Substitutions in a nanobody against a heavy metal transport/detoxification protein

The target is a heavy metal transport/detoxification protein from Planctomycetia, or possibly one domain of it.

Target sequence: MSLLSRRSLLLAAAALTIAGLGSSVEARAESPAITYTTIQVKSMHCDACAKKIARKLYAIPGVVEVRADVPKNIAYVVPQKDKVLSPKQMWEAVEAAGFPVASLTGPTGTFQTKPR

Starting nanobody (VHH): QLQLVESGGGLVQAGGSLRLSCTASGRSSSMGWFRQGPGKEREFVALIDFDDGIIYYADSVKGRFTISRDNAKNTLYLQMNSLKSEDTAVYYCAALVWRPGDPKASYYWGKGTRVTVSS

Backbone model:
């Protein structure tokens, strides 16, 4: 019966998997990691600029944090767990704050022009 | 693992005030308050970014609510004044553990504290 040798090999692979599980369980007690969106703004040179942009972004359902790197003209948008924020909504929120967007990179892709 | 414990919720008449507290078991990059009213999605209320000190408010609470921090106690506060029935919700403390350059962010929630505003 040649099928027994295949099952034995699968059991050996399963043993390797079990060893990996034993070491990783404790690390998973922490909060799950969340992929955030990075928005390059063409001109965001002050804290007031960052506040205007963040105010519009926080109005989007599912946004839990907006952070800014003013010297680099970057806004970061952190979604709720398991939420996929619309790239179009975020792009338009920054524009509605009065600031043109250079690019947007998130879990659904990188955009050099306003997403559809 | 970061733990967040809220307190200060309760029943209050419209026009009244409450002060919410949230004590964190460790450091974070920011802390904030979110709320969920009956039949609604969880919504942003206020947040402090600890790296630059910038404070954000939702338009619906601006001018009535004040967020503040006691660094020594690792405690975030939300002073809620001129309360309205629309402010009735479970209020959640949230904290972000993240640095620019990290590929992902970690976000923590408290259990929530209930605020009821009666007319």
């Amino acid at each position: 019966m040649s099928l027994l040798s295949r099952r034995s090999l699968l059991l050996a692979a399963a043993a390797l998997t079990i060893a990996g599980l034993g070491s990783s369980v404790e690390a998973r007690a922490e909060s799950p990691a969340i992929t955030y969106t990075t928005i390059q703004v063409k001109s965001m040179h002050c804290d007031a600029c960052a506040k205007k942009i963040a105010r519009k972004l926080y109005a989007i359902p599912g946004v839990v944090e907006v952070r800014a790197d003013v010297p680099k003209n970057i806004a970061y948008v952190v979604p709720q767990k398991d939420k996929v924020l619309s790239p179009k909504q975020m792009w338009e929120a920054v524009e509605a704050a009065g600031f043109p967007v250079a690019s947007l990179t998130g879990p659904t892709g990188t955009f050099q022009t306003k997403p559809r | 693992q970061l733990q967040l414990v809220e307190s200060g919720g309760g029943l209050v008449q419209a026009g009244g005030s409450l002060r919410l507290s949230c004590t964190a078991s460790g450091r974070s990059s920011s802390m904030g308050w979110f709320r969920q009213g009956p039949g609604k999605e969880r919504e942003f209320v206020a947040l402090i970014d600890f790296d630059d000190g910038i404070i954000y408010y939702a338009d619906s609470v601006k001018g009535r609510f004040t967020i503040s921090r006691d660094n020594a106690k690792n405690t975030l506060y939300l002073q809620m004044n001129s309360l309205k029935s629309e402010d009735t919700a479970v209020y959640y403390c949230a904290a972000l553990v993240w640095r620019p350059g990290d590929p992902k962010a970690s976000y923590y929630w408290g259990k929530g504290t209930r605020v009821t505003v009666s007319s």

Residues are numbered sequentially along each chain, without an antibody numbering scheme. The site on the target spans a helical face (D47, K51, A54, R55, Y58), strands that mix greasy and charged side chains (V64, E65, R67, Y76, V78), and a loop running through S31, A33, I34 and Y36. All structures here are computed, and every verdict on binding rests on a predicted score for the interface, with nothing measured.

Each trial alters the running best, which at first is the starting nanobody.

Trial 1. I54F in CDR2, with P103G and S106T in CDR3, is predicted to boost binding. Phenylalanine lies against target D47 and K51 as isoleucine did, but offers a broader face. G103 forms a backbone hydrogen bond with target Y36, which the proline only grazed, and T106 comes just within reach of target S31 and A33. Binder A105 also gains contact with target Y36, while binder Y107 loses a hydrogen bond to target V64. No substitution can be credited alone, and all three are carried forward.

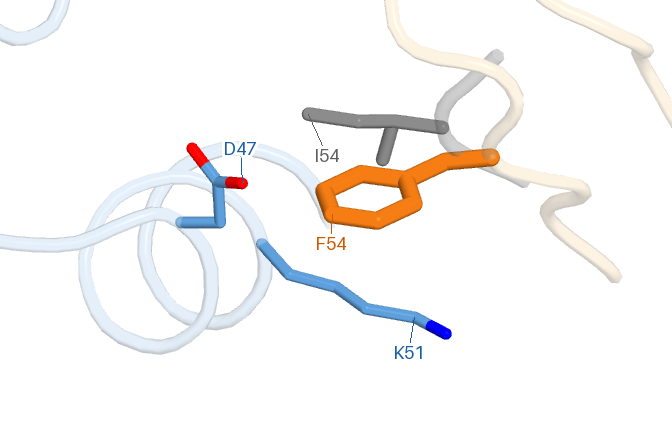
I54F beside target D47 and K51, with the old side chain in gray, the new one in orange and target residues in blue. These views use one predicted model apiece and draw its polar contacts as dashes; the description keeps to bonds found in a majority of the models.

Trial 2. With W98M in CDR3, predicted affinity is far lower than for the running best. The tryptophan rests against target Y36, R67 and Y76, whereas the methionine variant cannot be placed reliably on the target. A flat indole suits tyrosine rings and an arginine's charged head, and a thin, flexible chain probably cannot cover the same patch. W98 stays.

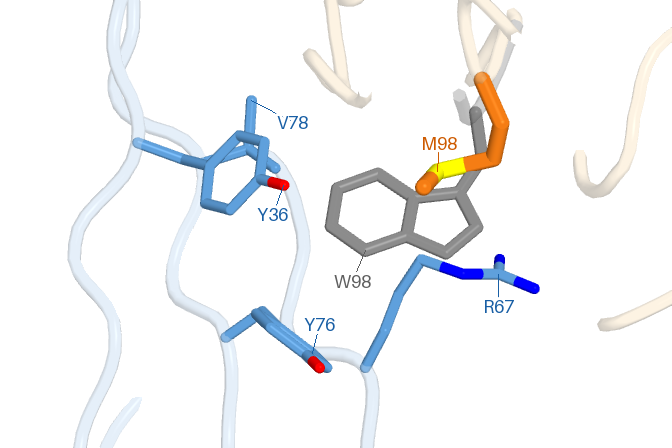
W98M laid onto the earlier design's pose, with target Y36, R67, Y76 and V78.

Trial 3. L47H and Y56V, flanking CDR2, together with Y108L at the end of CDR3, score far below the running best and are dropped. In the running best, L47 meets target E65, Y56 covers target K51, A54 and Y58, and Y108 only brushes target E30. The variant has no dependable binding geometry. Taking a large ring off the helix is a plausible cause, though the other substitutions may contribute.

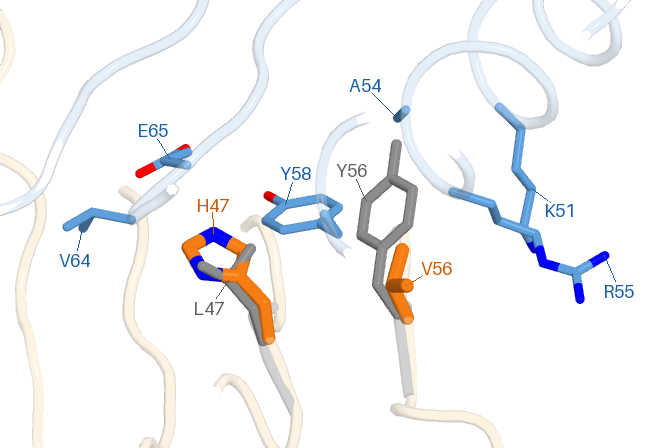
Y56V and L47H laid onto the earlier design's pose, with target K51, A54, Y58 and E65.

Trial 4. S30H in CDR1, plus P100G and G103W in CDR3, is predicted to diminish binding greatly. Beforehand, S30 hydrogen-bonds to target E65, P100 skims target Y36, and G103 bonds to that tyrosine's backbone. Afterwards the arrangement of the complex is uncertain. The larger side chains may crowd these close approaches, or the new glycine may loosen the loop. None is kept.

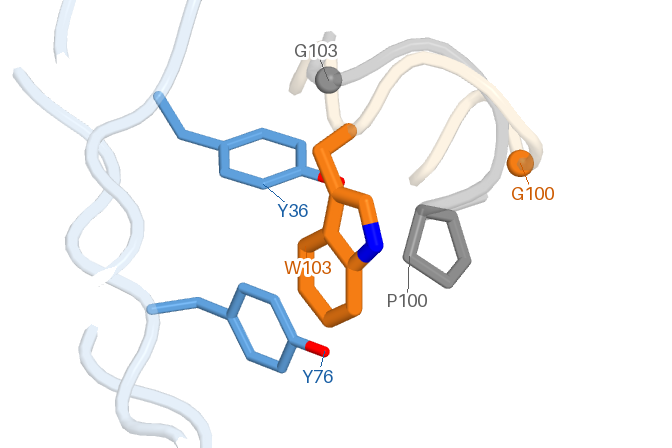
G103W and P100G laid onto the earlier design's pose, with target Y36 and Y76.

Trial 5. The design with S29E in CDR1, L47E beside CDR2 and A105W in CDR3 is far inferior by the score and is discarded. S29 lies at the fringe of target R67, and L47 against target E65. A105 pairs its backbone with target I34 and tucks against target Y36 and V78. With no trustworthy model of the variant, explanations are tentative: E47 could repel target E65, and tryptophan could overfill the alanine's space.

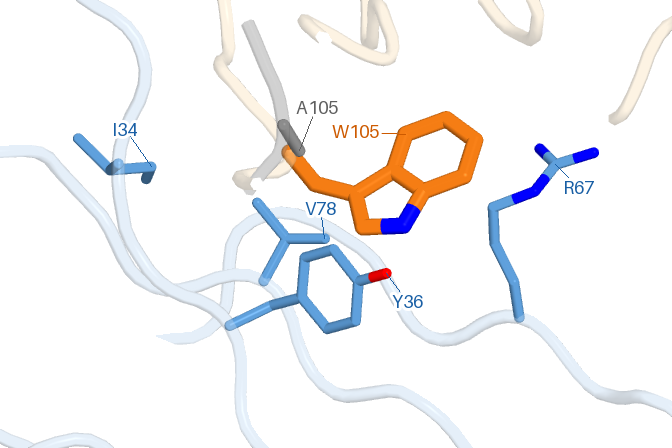
A105W laid onto the earlier design's pose, with target I34, Y36, R67 and V78.

Trial 6. The CDR3 variant K104T is predicted to bind better and becomes the running best. Threonine touches target A33 and I34 just as lysine did. Nearby, binder T106 and Y108 settle against target S31, while binder A105 leaves target Y36 and binder W109 leaves target V64. These exchanges do not clearly explain the gain. Threonine favors an extended backbone, which may suit a stretch running alongside the target's loop.

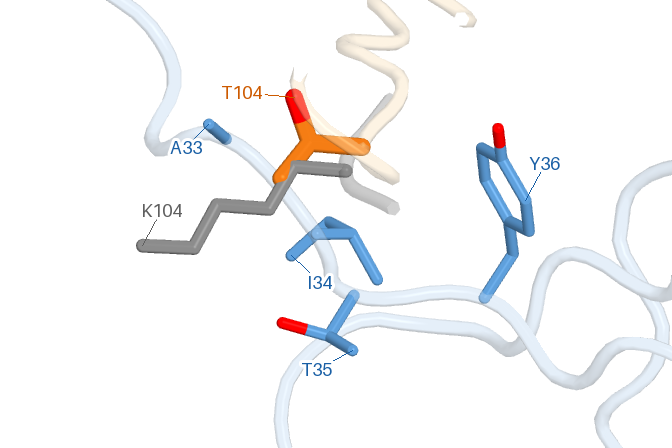
K104T with target A33, I34, T35 and Y36.

Trial 7. Y107V, further along CDR3, scores above the running best and is kept. The tyrosine reached target I34, V64, V78, Q80 and K81, with hydrogen bonds to target S31 and K81. Valine retains only the hydrophobic contacts with I34 and V64. Elsewhere, however, binder S29 gains a hydrogen bond to target R67, binder W98 gains one to target E65, and binder L96 meets target V64. The smaller residue may let the rest of the nanobody sit closer, outweighing its own lost contacts.

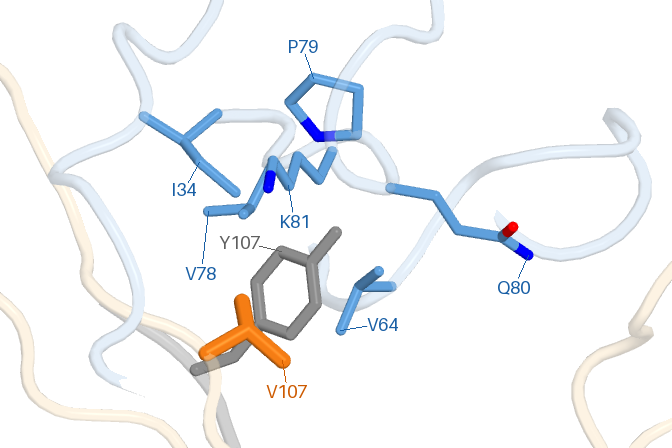
Y107V with target I34, V64, V78, Q80 and K81.

Trial 8. Combining S30N, W98V and P100L makes predicted affinity much lower, and the set is rejected. N30 preserves the hydrogen bond to target E65, and L100 adds contact with target Y36 and Y76. Valine, though, scarcely reaches the patch that tryptophan covered, and target R67 loses its bonds to binder S29 and D49. As in trial 2, removal of the indole is the likeliest cause, although here it is not isolated.

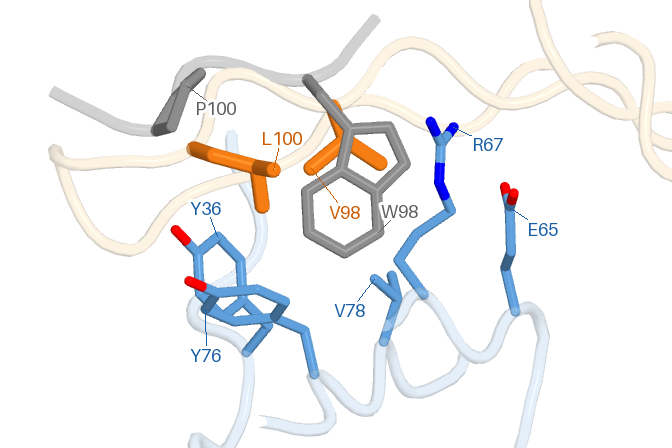
W98V and P100L with target Y36, E65, R67, Y76 and V78.

Trial 9. With W98Q and A105M, the nanobody is predicted to bind far worse, so neither is retained. W98 spanned target Y36, E65, R67, Y76 and V78, and A105 sat by target I34 and V78. No convincing complex emerges for the variant. Glutamine can hydrogen-bond but lacks the broad ring, which may account for the drop, and methionine's share is unknown.

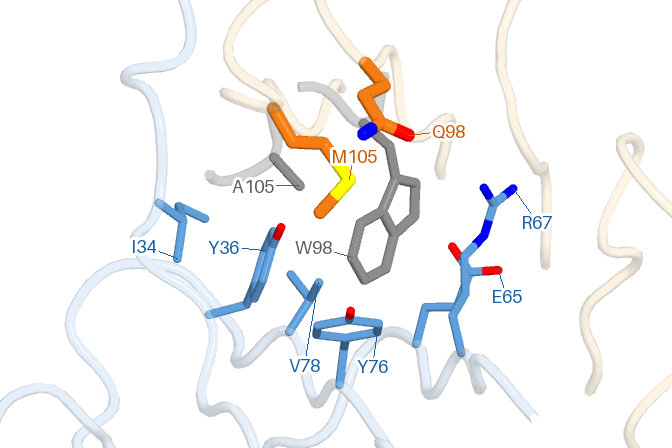
W98Q and A105M laid onto the earlier design's pose, with target I34, Y36, E65, R67, Y76 and V78.

Trial 10. P100Y with A105V is predicted to boost binding, and both join the running best. Where proline hardly met the target, Y100 lies against target Y76, hydrogen-bonds to target R67 and makes a backbone hydrogen bond to target Y36. V105 keeps the backbone pairing with target I34 and the contact with target V78, and extends to target Y36. A polar aromatic ring and a modestly larger hydrophobe both seem to fit, and either could supply the gain.

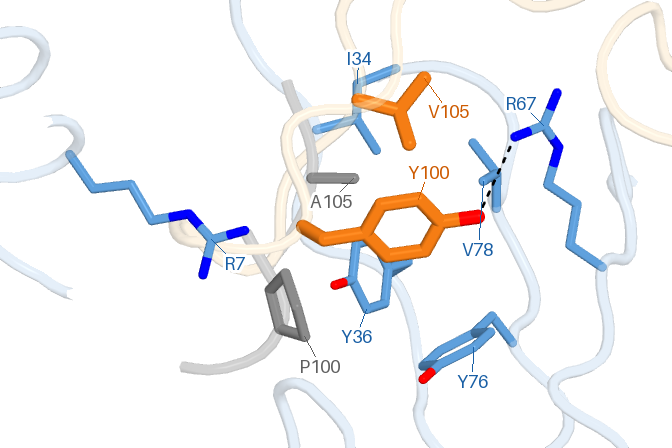
A105V and P100Y with target I34, Y36, R67, Y76 and V78.

Trial 11. F50T in CDR2 is inferior by the score, and F50 remains. The phenylalanine only grazes target R67, and threonine makes no lasting contact. Binder S30 gains a hydrogen bond to that arginine, while binder D51 stops packing against it. The direct contacts explain little, so perhaps the ring helps to shape CDR2.

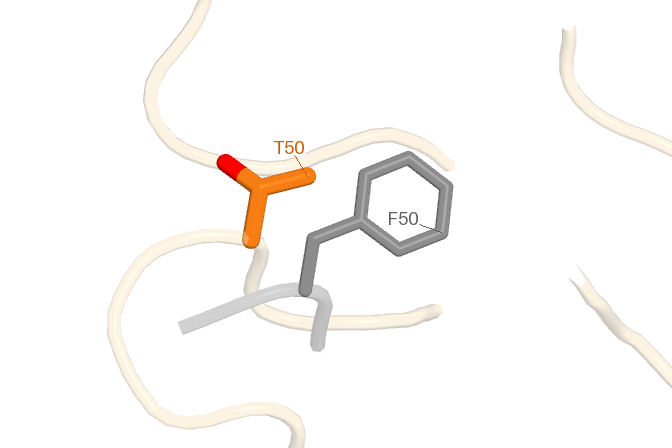
F50T, with no target residue close enough to be drawn.

Trial 12. D49Y in CDR2 with W98S in CDR3 scores about level with the running best, which stays in place. D49 forms a salt bridge with target R67 but lies near the like charge of target E65. Tyrosine instead leans on both and hydrogen-bonds to target Y58 and the backbone of target V66. Serine gives up nearly all the tryptophan's contacts, while binder Y100 adds contacts with target Y36 and E65. Since every earlier loss of W98 came with a large drop, the two tyrosines probably compensate.

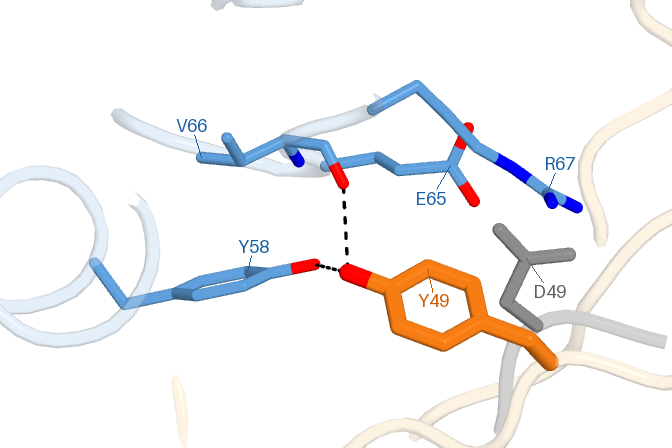
D49Y with target Y58, E65, V66 and R67.

Trial 13. D49R is predicted to diminish binding and is not adopted. The salt bridge to target R67 gives way to contact between two arginines, and binder D51 no longer packs against R67. Reversing the charge yields no salt bridge with target E65, so the likely net effect is repulsion.

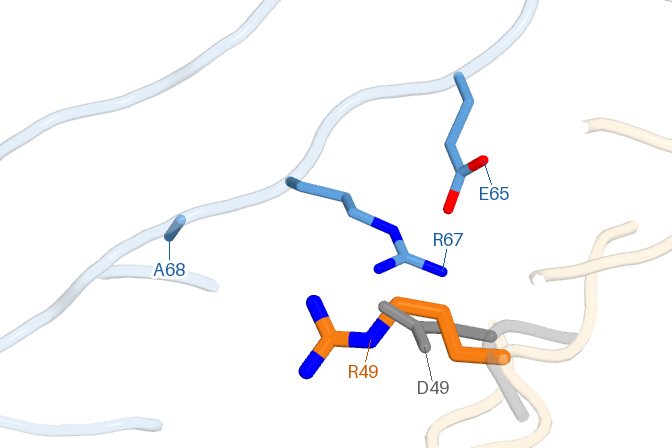
D49R with target E65, R67 and A68.

Trial 14. Y56I, just after CDR2, scores far below the running best, so the tyrosine stays. Isoleucine still meets target R55 and Y58 but misses K51 and A54 on the same helix. Binder F54 also loses target D47, and binder D51 and Y100 each lose an interaction. This single substitution suggests that the helix needs the ring's reach, and that a hydrophobic side chain alone is insufficient.

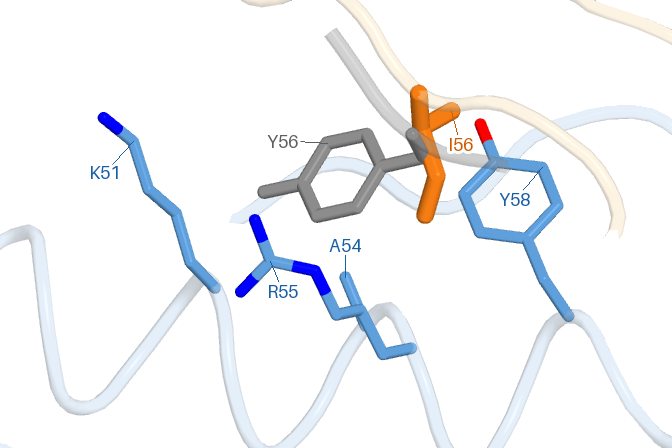
Y56I with target K51, A54, R55 and Y58.

Trial 15. G103P, which restores the starting residue, leaves predicted affinity about the same. The backbone hydrogen bond between position 103 and target Y36 survives, although binder Y100 loses its interactions with target Y36, R67 and Y76. Neither the glycine nor those interactions appear essential in this setting. The running best keeps G103.

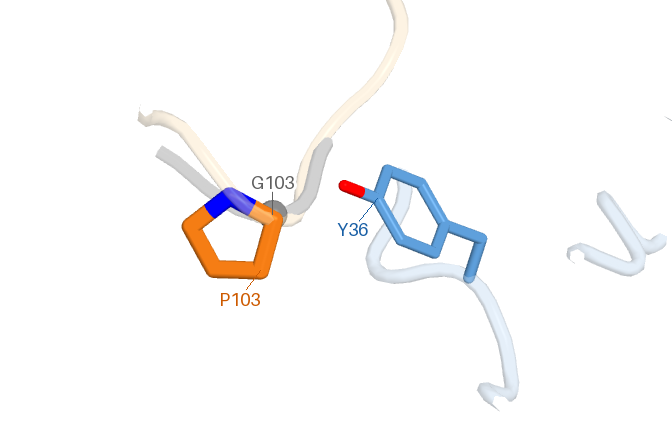
G103P with target Y36.

Trial 16. The D49S variant is predicted to bind about as well as the running best, and D49 is retained. Serine replaces the salt bridge to target R67 with a hydrogen bond and removes the negative charge near target E65. Weaker attraction and relieved repulsion may roughly cancel.

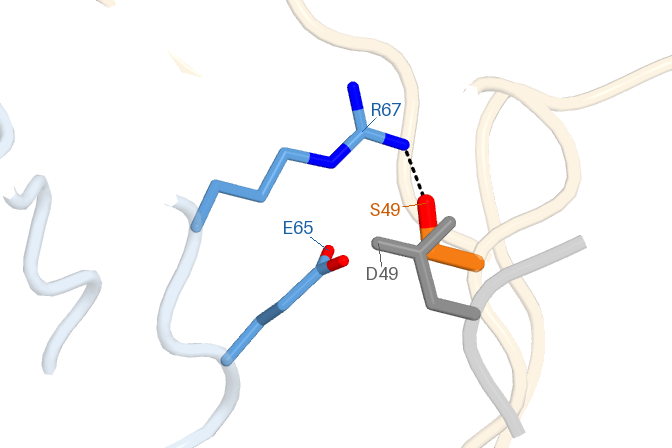
D49S with target E65 and R67.

The overall best is the design from trial 10, carrying I54F, P100Y, P103G, K104T, A105V, S106T and Y107V. It is predicted to bind far better than the start, and its interface is modelled with confidence.

Final sequence: QLQLVESGGGLVQAGGSLRLSCTASGRSSSMGWFRQGPGKEREFVALIDFDDGFIYYADSVKGRFTISRDNAKNTLYLQMNSLKSEDTAVYYCAALVWRYGDGTVTVYWGKGTRVTVSS

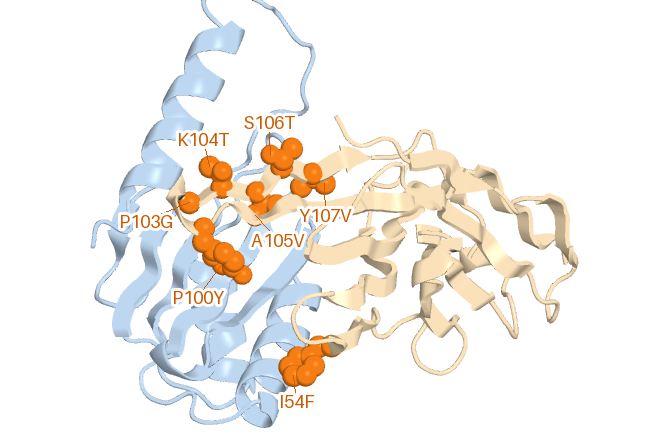
The final complex, with the target in pale blue, the binder in pale orange and side chains that differ from the start as orange spheres.

The predictions favor a binder with two aromatic anchors: Y56 across the target's helix, and W98 on the patch around target Y36, E65, R67 and Y76. They also favor compact, branched side chains where CDR3 follows the target's loop and pairs with the backbone of target I34. Binder T104 and V107 each help as single substitutions, whereas F54, Y100, V105 and T106 are supported only in combination. Binder position 103 accepts glycine or proline, and position 49, facing the opposite charges of target E65 and R67, accepts aspartate or serine.

On the binder, the predictions argue against arginine at 49, threonine in place of F50, a shorter aliphatic residue at 56, and giving up W98 without compensation nearby, such as tyrosine at 49 may provide.